# Antibody substitutions against a Drexlerviridae tail fiber protein

A loop lysine, surrounded by residues from both antibody chains, distinguished the modelled binding site on this Drexlerviridae tail fiber protein. All structures and binding effects described here were predicted computationally, and none was measured in a laboratory.

Target, possibly a single domain: MRKLTRDEERFKSCLKKSKSKTIHLSTNGSQLFWYFKDVDQTGWHPETITDLIRDDLIQIRLMVGGGAGVAYYQGITWSK

Starting antibody Fv: VH: EVQLQQSGAELVRPGALVKLSCKASGFTLTNSWVHWVKQRPEQGLELIGWINIKFGLIIYDPKFQDKASITADTSSNTAYLQLSSLTSEDTAVYYCARTGGERRWYWGQGTTLTVSS VL: DIKMTQSPSSMSASLGESVTITCKASRDIGVSLSWYQQKPWKSPKTLIYYTTDLADGVPSRFSGSGSGQDYSLTISSLESDDTATYYCLQDLGQIDTFGSGTKLELK

Predicted starting complex, target first:
């Protein structure tokens, strides 16, 4: 198991708090951000989530694509 | 105590522009989601959009994309809703609402906007 | 875009009765459903969040249930103070959407 970055630890904590287990990906016109709608300390740059997926630390059960740069992903679980 | 204090009632002419305010107390806007909701007298509640200030993320319901502009000022802990090209269809009560963890909505008292010639 | 279909649009009931208001989502929204009470000339008040969880100060005669696409608010032992319009809200999607509302009147 690799050590988590500070942002990855914050994500793990927020995922525990989220009852919806649903994360969104949206743009502010300049950057893409991942966020939970049901957690206050949310918000991550793209690489944080993609690194967790690449390293098999999180799994996603269902991916739902929206139009116009809107997407959300349901059933996120920590693999351990 | 979480509170949202909205600006006073507005009476404006068609074609005008108005900026409504929503001042937060008991929490810092930068760590919250602020929603704006429209309610016409014989209509239900409609989301206009929301802002997350920390990441500059502003989302609008498509029907309000060309009508509304949502901003915030962290130094005054205040969110704003600007409405342009006003018509009689914009006559409504406008609410701001804070949402956060557990997705409980804490509503402001509402601002009545009347668009009249 | 997630559509919420709320029924009935209005209802009448007597003190002490129980009533049930329903909302149907156009897709599975899991736990991401809340209920609001709005009295005339006042802002909405949160009753239920996460489908079943009572907000602070809400009496236990209010209860929420449901899963998937089908959700209900039940008000038991109706009191005169329950005269209001009730709204469901989904907040799973990027754009939050409300039900059309249910106006409850006591006879």

Antibody residues are marked HC (heavy chain) or LC (light chain) and numbered sequentially along each chain; unmarked residues belong to the target. The lysine, Lys37, initially lay against HC Trp33 and HC Arg103 and formed a salt bridge with LC Asp96. Each mutant was built from and compared with the running best, at first the starting design.

## 1. LC Y50F and LC L92F

LC Tyr50, in CDR-L2, rested against Lys19 and hydrogen-bonded to Asp38. LC Leu92, in CDR-L3, contacted Thr22 and Tyr72 and made a backbone hydrogen bond to His24. The mutant was predicted to impair binding and could not be placed reliably. The missing hydroxyl or the bulkier CDR-L3 side chain may have been responsible.

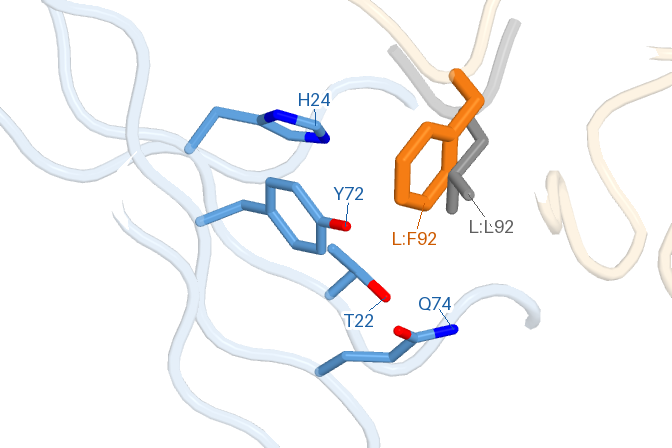
LC L92F near Thr22, His24, Tyr72 and Gln74, with the old side chain gray, the new one orange and target residues blue. Here and below, any dashes link polar atoms that lie close in one sampled model; the discussion ignores those that don't recur across predictions.

## 2. LC Y50N and LC D96W

These substitutions replaced the tyrosine spanning Lys19 and Asp38 and the CDR-L3 aspartate paired with Lys37. Affinity was expected to fall sharply, and no dependable pose emerged. Tryptophan cannot form a salt bridge, and asparagine probably lacked tyrosine's reach.

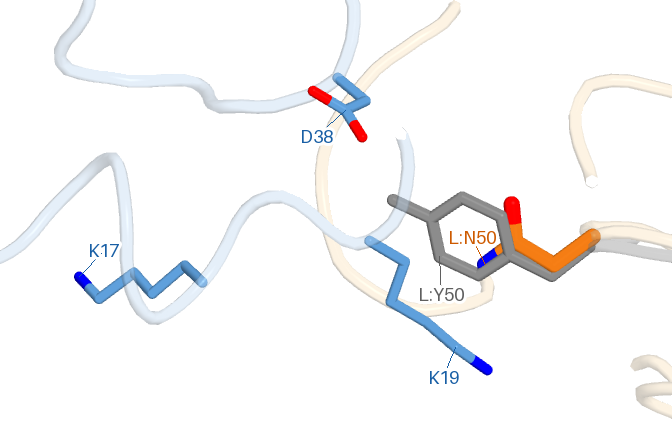
LC Y50N, overlaid on the earlier pose, with Lys17, Lys19 and Asp38.

## 3. HC E102Q and LC R27E

HC Glu102, in CDR-H3, grazed Asp38, while LC Arg27, in CDR-L1, hydrogen-bonded to Tyr72. Together the substitutions were predicted to impair binding. The pose was uncertain, although replacing arginine with a shorter, oppositely charged residue plausibly cost the bond to Tyr72.

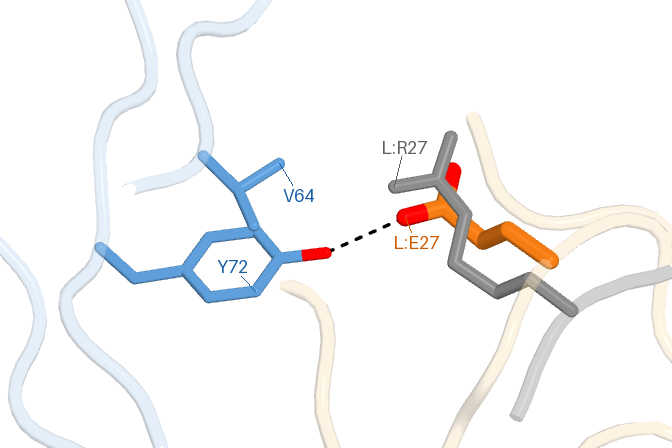
LC R27E with Val64 and Tyr72.

## 4. LC S32D and LC Q94E

LC Ser32, in CDR-L1, scarcely reached Ser20; LC Gln94, in CDR-L3, hydrogen-bonded to Ser26 and lay against Val70. This mutant was predicted to improve binding and became the running best.

LC Asp32 now contacted Ser20 and hydrogen-bonded to it, while LC Glu94 kept glutamine's contacts and added a bond to Tyr35. Elsewhere, HC Leu57 reached Thr27 and Asn28, and HC Arg103 lost its bond to the Lys37 backbone. Carboxylates accept hydrogen bonds well from hydroxyls and may have suited this lysine-rich surface, though neither was tested alone.

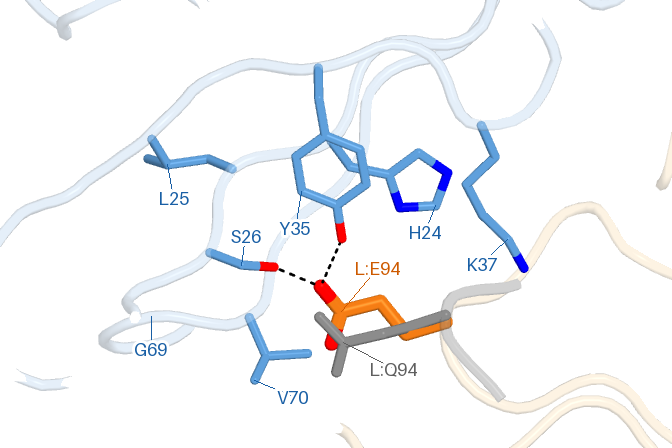
LC Q94E with His24, Ser26, Tyr35, Lys37 and Val70.

## 5. LC R27N and LC D32W

In the running best, LC Arg27 lay against Val64 and bonded to its backbone, while LC Asp32 engaged Ser20. A large reduction in affinity was expected, with no reliable pose. Asparagine may have fallen short of Val64, and tryptophan may have crowded Ser20.

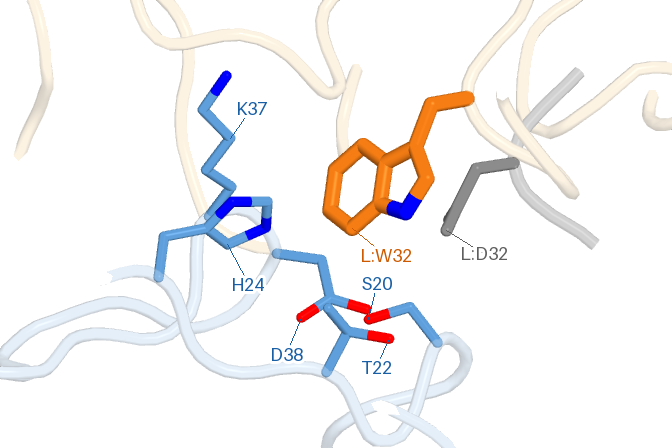
LC D32W with Ser20, Thr22, His24, Lys37 and Asp38.

## 6. LC Y50R and LC D91G

LC Tyr50 lay against Lys19 and Asp38, bonding to the latter, whereas LC Asp91, in CDR-L3, only brushed Lys37. The pair was predicted to impair binding severely and left the pose unresolved. Arginine might have been repelled by Lys19, or glycine might have loosened the loop.

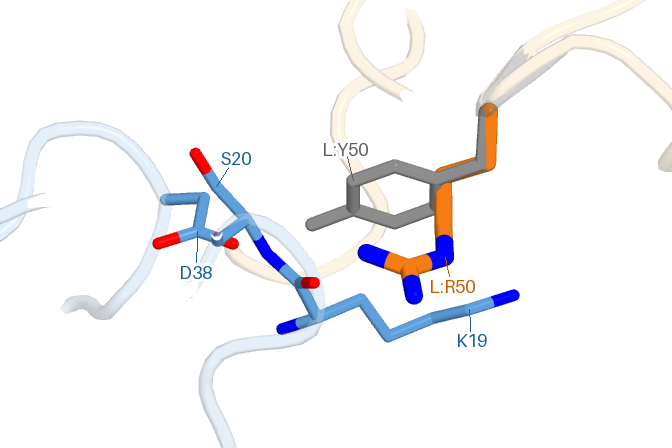
LC Y50R, overlaid on the earlier pose, with Lys19, Ser20 and Asp38.

## 7. HC F55S and LC D32W

HC Phe55, in CDR-H2, covered Phe33, Thr42 and Gly43 and bonded through its backbone to Asn28; LC Asp32 bonded to Ser20. Expected affinity dropped steeply, and the model found no convincing pose. Serine offered little nonpolar surface to Phe33, but the tryptophan, shared with mutant 5, could also explain the decline.

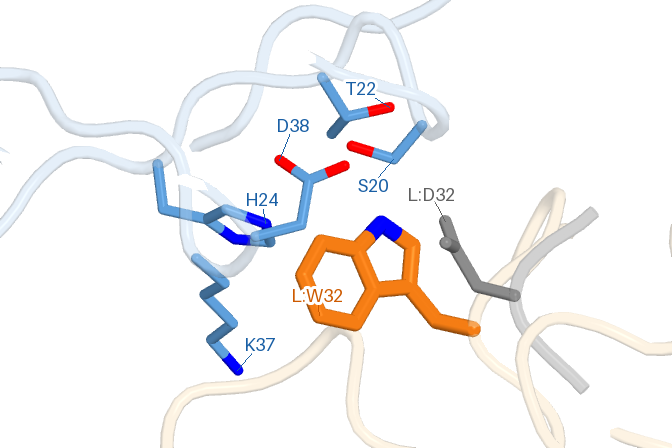
LC D32W beside Ser20, Thr22, His24, Lys37 and Asp38.

## 8. HC L57D and LC Y50Q

HC Leu57, in CDR-H2, rested on Ser26, Thr27, Asn28 and Tyr35, and LC Tyr50 spanned Lys19 and Asp38. Replacing both was predicted to impair binding greatly. Without a trustworthy pose, the likely costs were a partly buried charge beside Tyr35 and the loss of the LC Tyr50 ring.

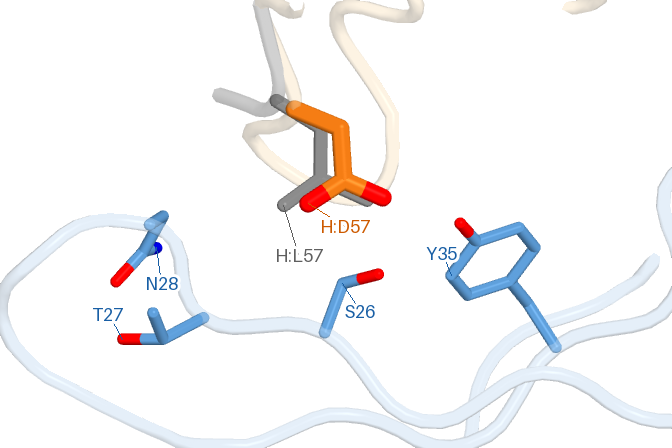
HC L57D, overlaid on the earlier pose, with Ser26, Thr27, Asn28 and Tyr35.

## 9. HC E102S and HC R103L

In CDR-H3, HC Glu102 skimmed Asp38, and HC Arg103 contacted Lys37 and Asp38, bringing its positive charge close to the lysine's. The substitutions were expected to enhance affinity, and both were carried forward.

HC Ser102 formed a backbone-to-backbone hydrogen bond with Asp38, and HC Leu103 preserved arginine's packing. HC Lys54 also bonded to the Thr42 backbone, and HC Phe55 reached Tyr35. Relief of like-charge repulsion, near Lys37, Asp38 or both, was a plausible explanation.

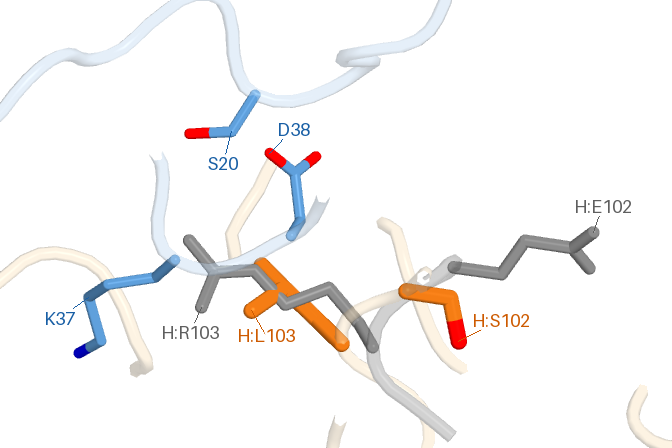
HC R103L and HC E102S with Ser20, Lys37 and Asp38.

## 10. LC G30I and LC Y50T

LC Gly30, in CDR-L1, made slight contact with Gln74, while LC Tyr50 still joined Lys19 and Asp38. Binding was predicted to be strongly impaired.

LC Ile30 settled against Gln74, but LC Thr50 retained only Lys19. Backbone bonds from HC Ser102 to Asp38 and LC Asp28 to Gln74 disappeared, as did LC Asp32's packing against Ser20. Threonine's hydroxyl apparently could not reach Asp38, and isoleucine may have distorted CDR-L1.

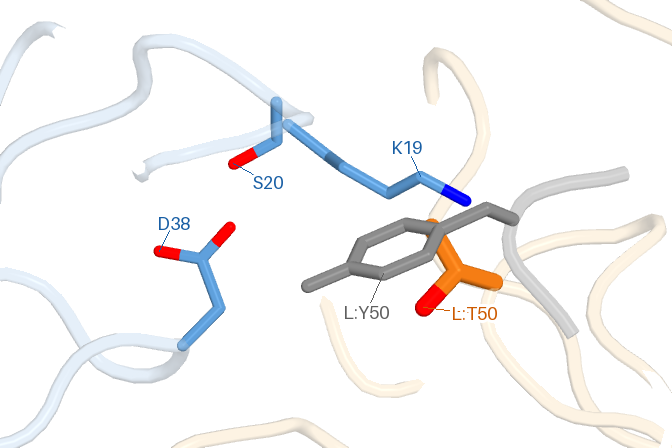
LC Y50T with Lys19, Ser20 and Asp38.

## 11. HC G101R and LC E94K

HC Gly101, in CDR-H3, made a backbone hydrogen bond to Asp40; LC Glu94, in this model, lay against Val70. The mutant was expected to reduce affinity substantially.

HC Arg101 merely grazed Asp38 and Asp40, and LC Lys94 did likewise with Gly69 and Val70. The bonds of HC Lys54 and HC Ser102 were lost, along with LC Arg27's packing against Val64. Arginine perhaps disrupted a close backbone approach, and added positive charge may have been unfavorable around Lys37.

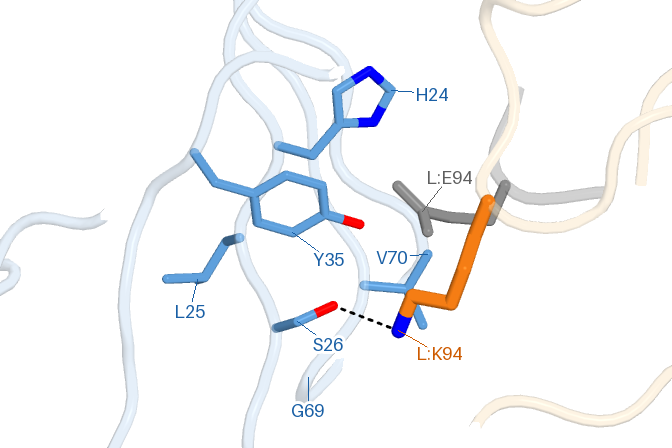
LC E94K with His24, Ser26, Tyr35, Gly69 and Val70.

## 12. HC F55L and LC D91N

HC Phe55 contacted Phe33, Tyr35, Thr42 and Gly43 and bonded to Asn28; LC Asp91 bonded through its backbone to Lys37. A predicted improvement in binding made this mutant the running best.

HC Leu55 kept Phe33, Tyr35 and Thr42 but released Gly43 and Asn28, while LC Asn91 preserved the backbone bond. HC Trp50 replaced HC Trp33 against Tyr35, and the bonds of HC Lys54 and HC Ser102 were lost. These contacts did not readily explain the gain, although leucine, unlike serine, maintained a nonpolar surface.

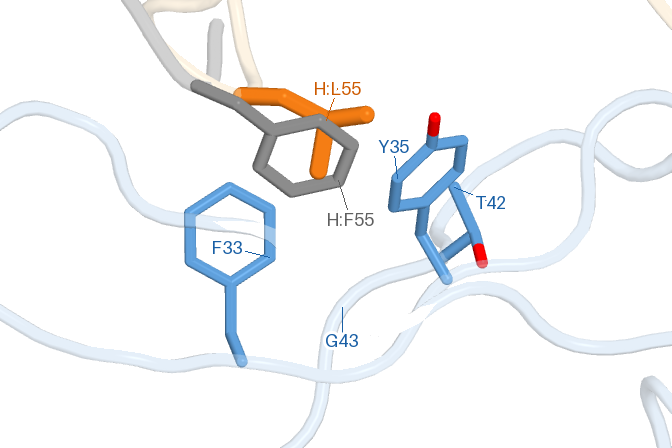
HC F55L with Phe33, Tyr35, Thr42 and Gly43.

## 13. HC I58T and LC G93T

HC Ile58, in CDR-H2, had no consistent target contact, and LC Gly93, in CDR-L3, made a backbone bond to Lys37. Expected affinity was essentially unchanged, so the running best was retained.

HC Thr58 remained out of contact. LC Thr93 kept the bond and reached Tyr72, while LC Glu94 gained packing against His24 and Tyr35. A small side chain seemed tolerable at LC position 93, presumably because the bond used the backbone.

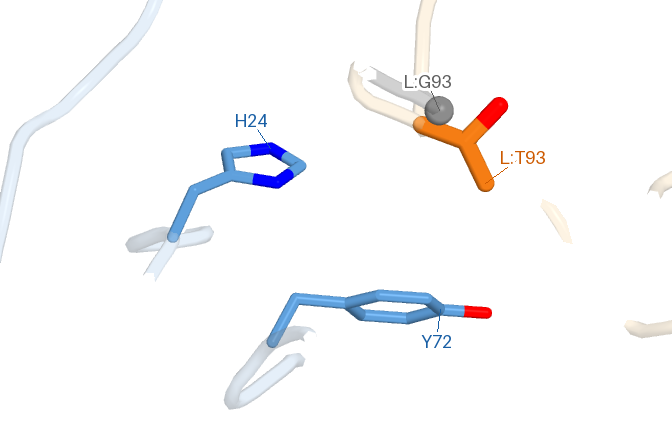
LC G93T with His24 and Tyr72.

## 14. HC W105R and LC V31I

HC Trp105, in CDR-H3, lacked persistent target contact; LC Val31, in CDR-L1, lightly touched Lys19 and Ser20. The substitutions were predicted to impair binding markedly.

LC Ile31 packed against both residues and HC Trp33 regained Tyr35, but LC Glu94 lost its Tyr35 bond. HC Arg105 stayed clear of the target. The contacts hardly accounted for so large a decline; the tryptophan may have supported the antibody's own structure.

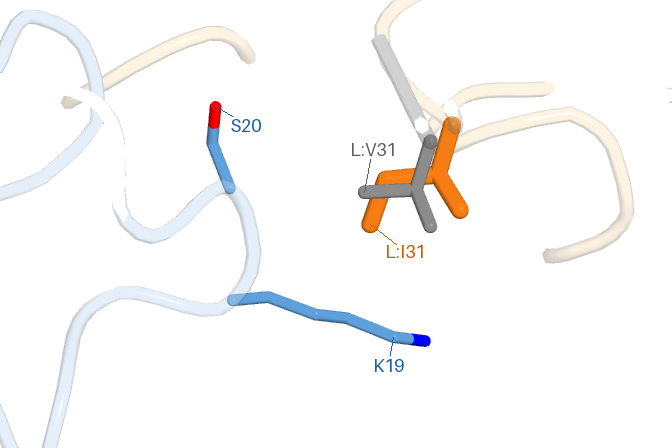
LC V31I with Lys19 and Ser20.

## 15. HC L103P and LC D32A

HC Leu103 rested against Lys37 and Asp38, and LC Asp32 engaged Ser20. For this mutant, expected affinity was greatly reduced.

HC Pro103 only brushed Asp38, and LC Ala32 made no lasting contact. HC Trp33 exchanged Thr42 for Tyr35, and LC Asn91 lost its Lys37 bond. Proline probably constrained CDR-H3, while alanine's side chain could not hydrogen-bond to Ser20.

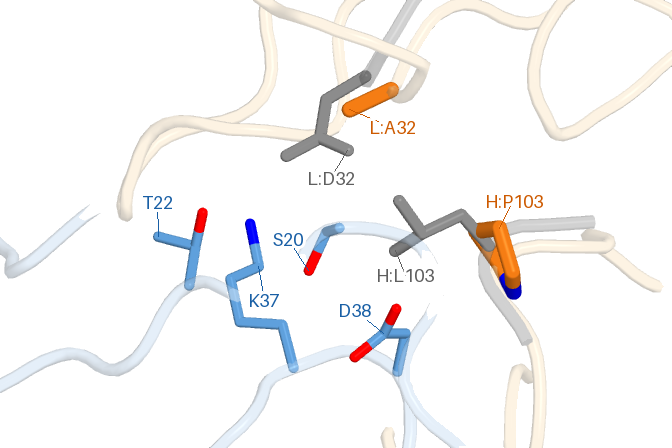
HC L103P and LC D32A with Ser20, Thr22, Lys37 and Asp38.

## What the predictions favored

Mutant 12 was the overall best, with a confidently modelled interface and far better predicted binding than the start. It carried HC F55L, E102S and R103L together with LC S32D, D91N and Q94E.

Final sequence: VH: EVQLQQSGAELVRPGALVKLSCKASGFTLTNSWVHWVKQRPEQGLELIGWINIKLGLIIYDPKFQDKASITADTSSNTAYLQLSSLTSEDTAVYYCARTGGSLRWYWGQGTTLTVSS VL: DIKMTQSPSSMSASLGESVTITCKASRDIGVDLSWYQQKPWKSPKTLIYYTTDLADGVPSRFSGSGSGQDYSLTISSLESDDTATYYCLQNLGEIDTFGSGTKLELK

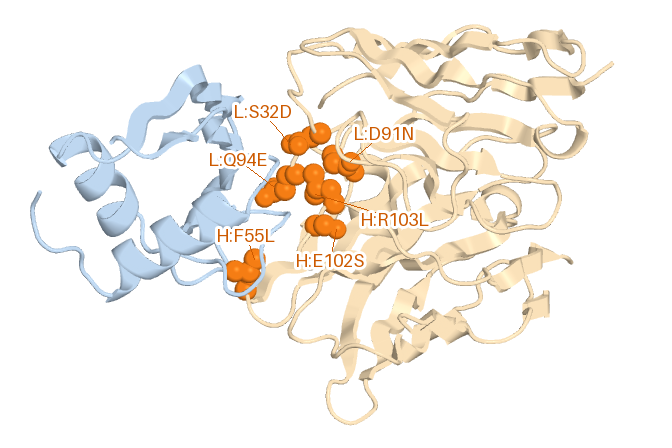
The final complex, with the target pale blue, the antibody pale orange and side chains differing from the start as orange spheres.

Because substitutions came in pairs, preferences at single positions remained inferences. Around Lys37, the predictions favored an acidic partner at LC Asp96, backbone bonds from LC Asn91 and LC Gly93, and uncharged packing from HC Trp33 and HC Leu103. The Phe33 and Tyr35 surface suited nonpolar HC Trp50, Leu55 and Leu57, while the hydroxyls of Ser20, Ser26 and Tyr35 suited the carboxylates of LC Asp32 and Glu94. LC Tyr50 spanned Lys19 and Asp38, supported by a salt bridge from LC Asp53 to Lys19, and every mutant replacing that tyrosine fared worse. LC Leu92 against Thr22 and Tyr72, and HC Gly101 beside Asp40, were also worth preserving.

The predictions disfavored added positive charge near the target's lysines, polar replacements at HC positions 55 and 57, tryptophan or alanine at LC position 32, proline at HC position 103, and possibly the removal of HC Trp105, despite its lack of steady target contact.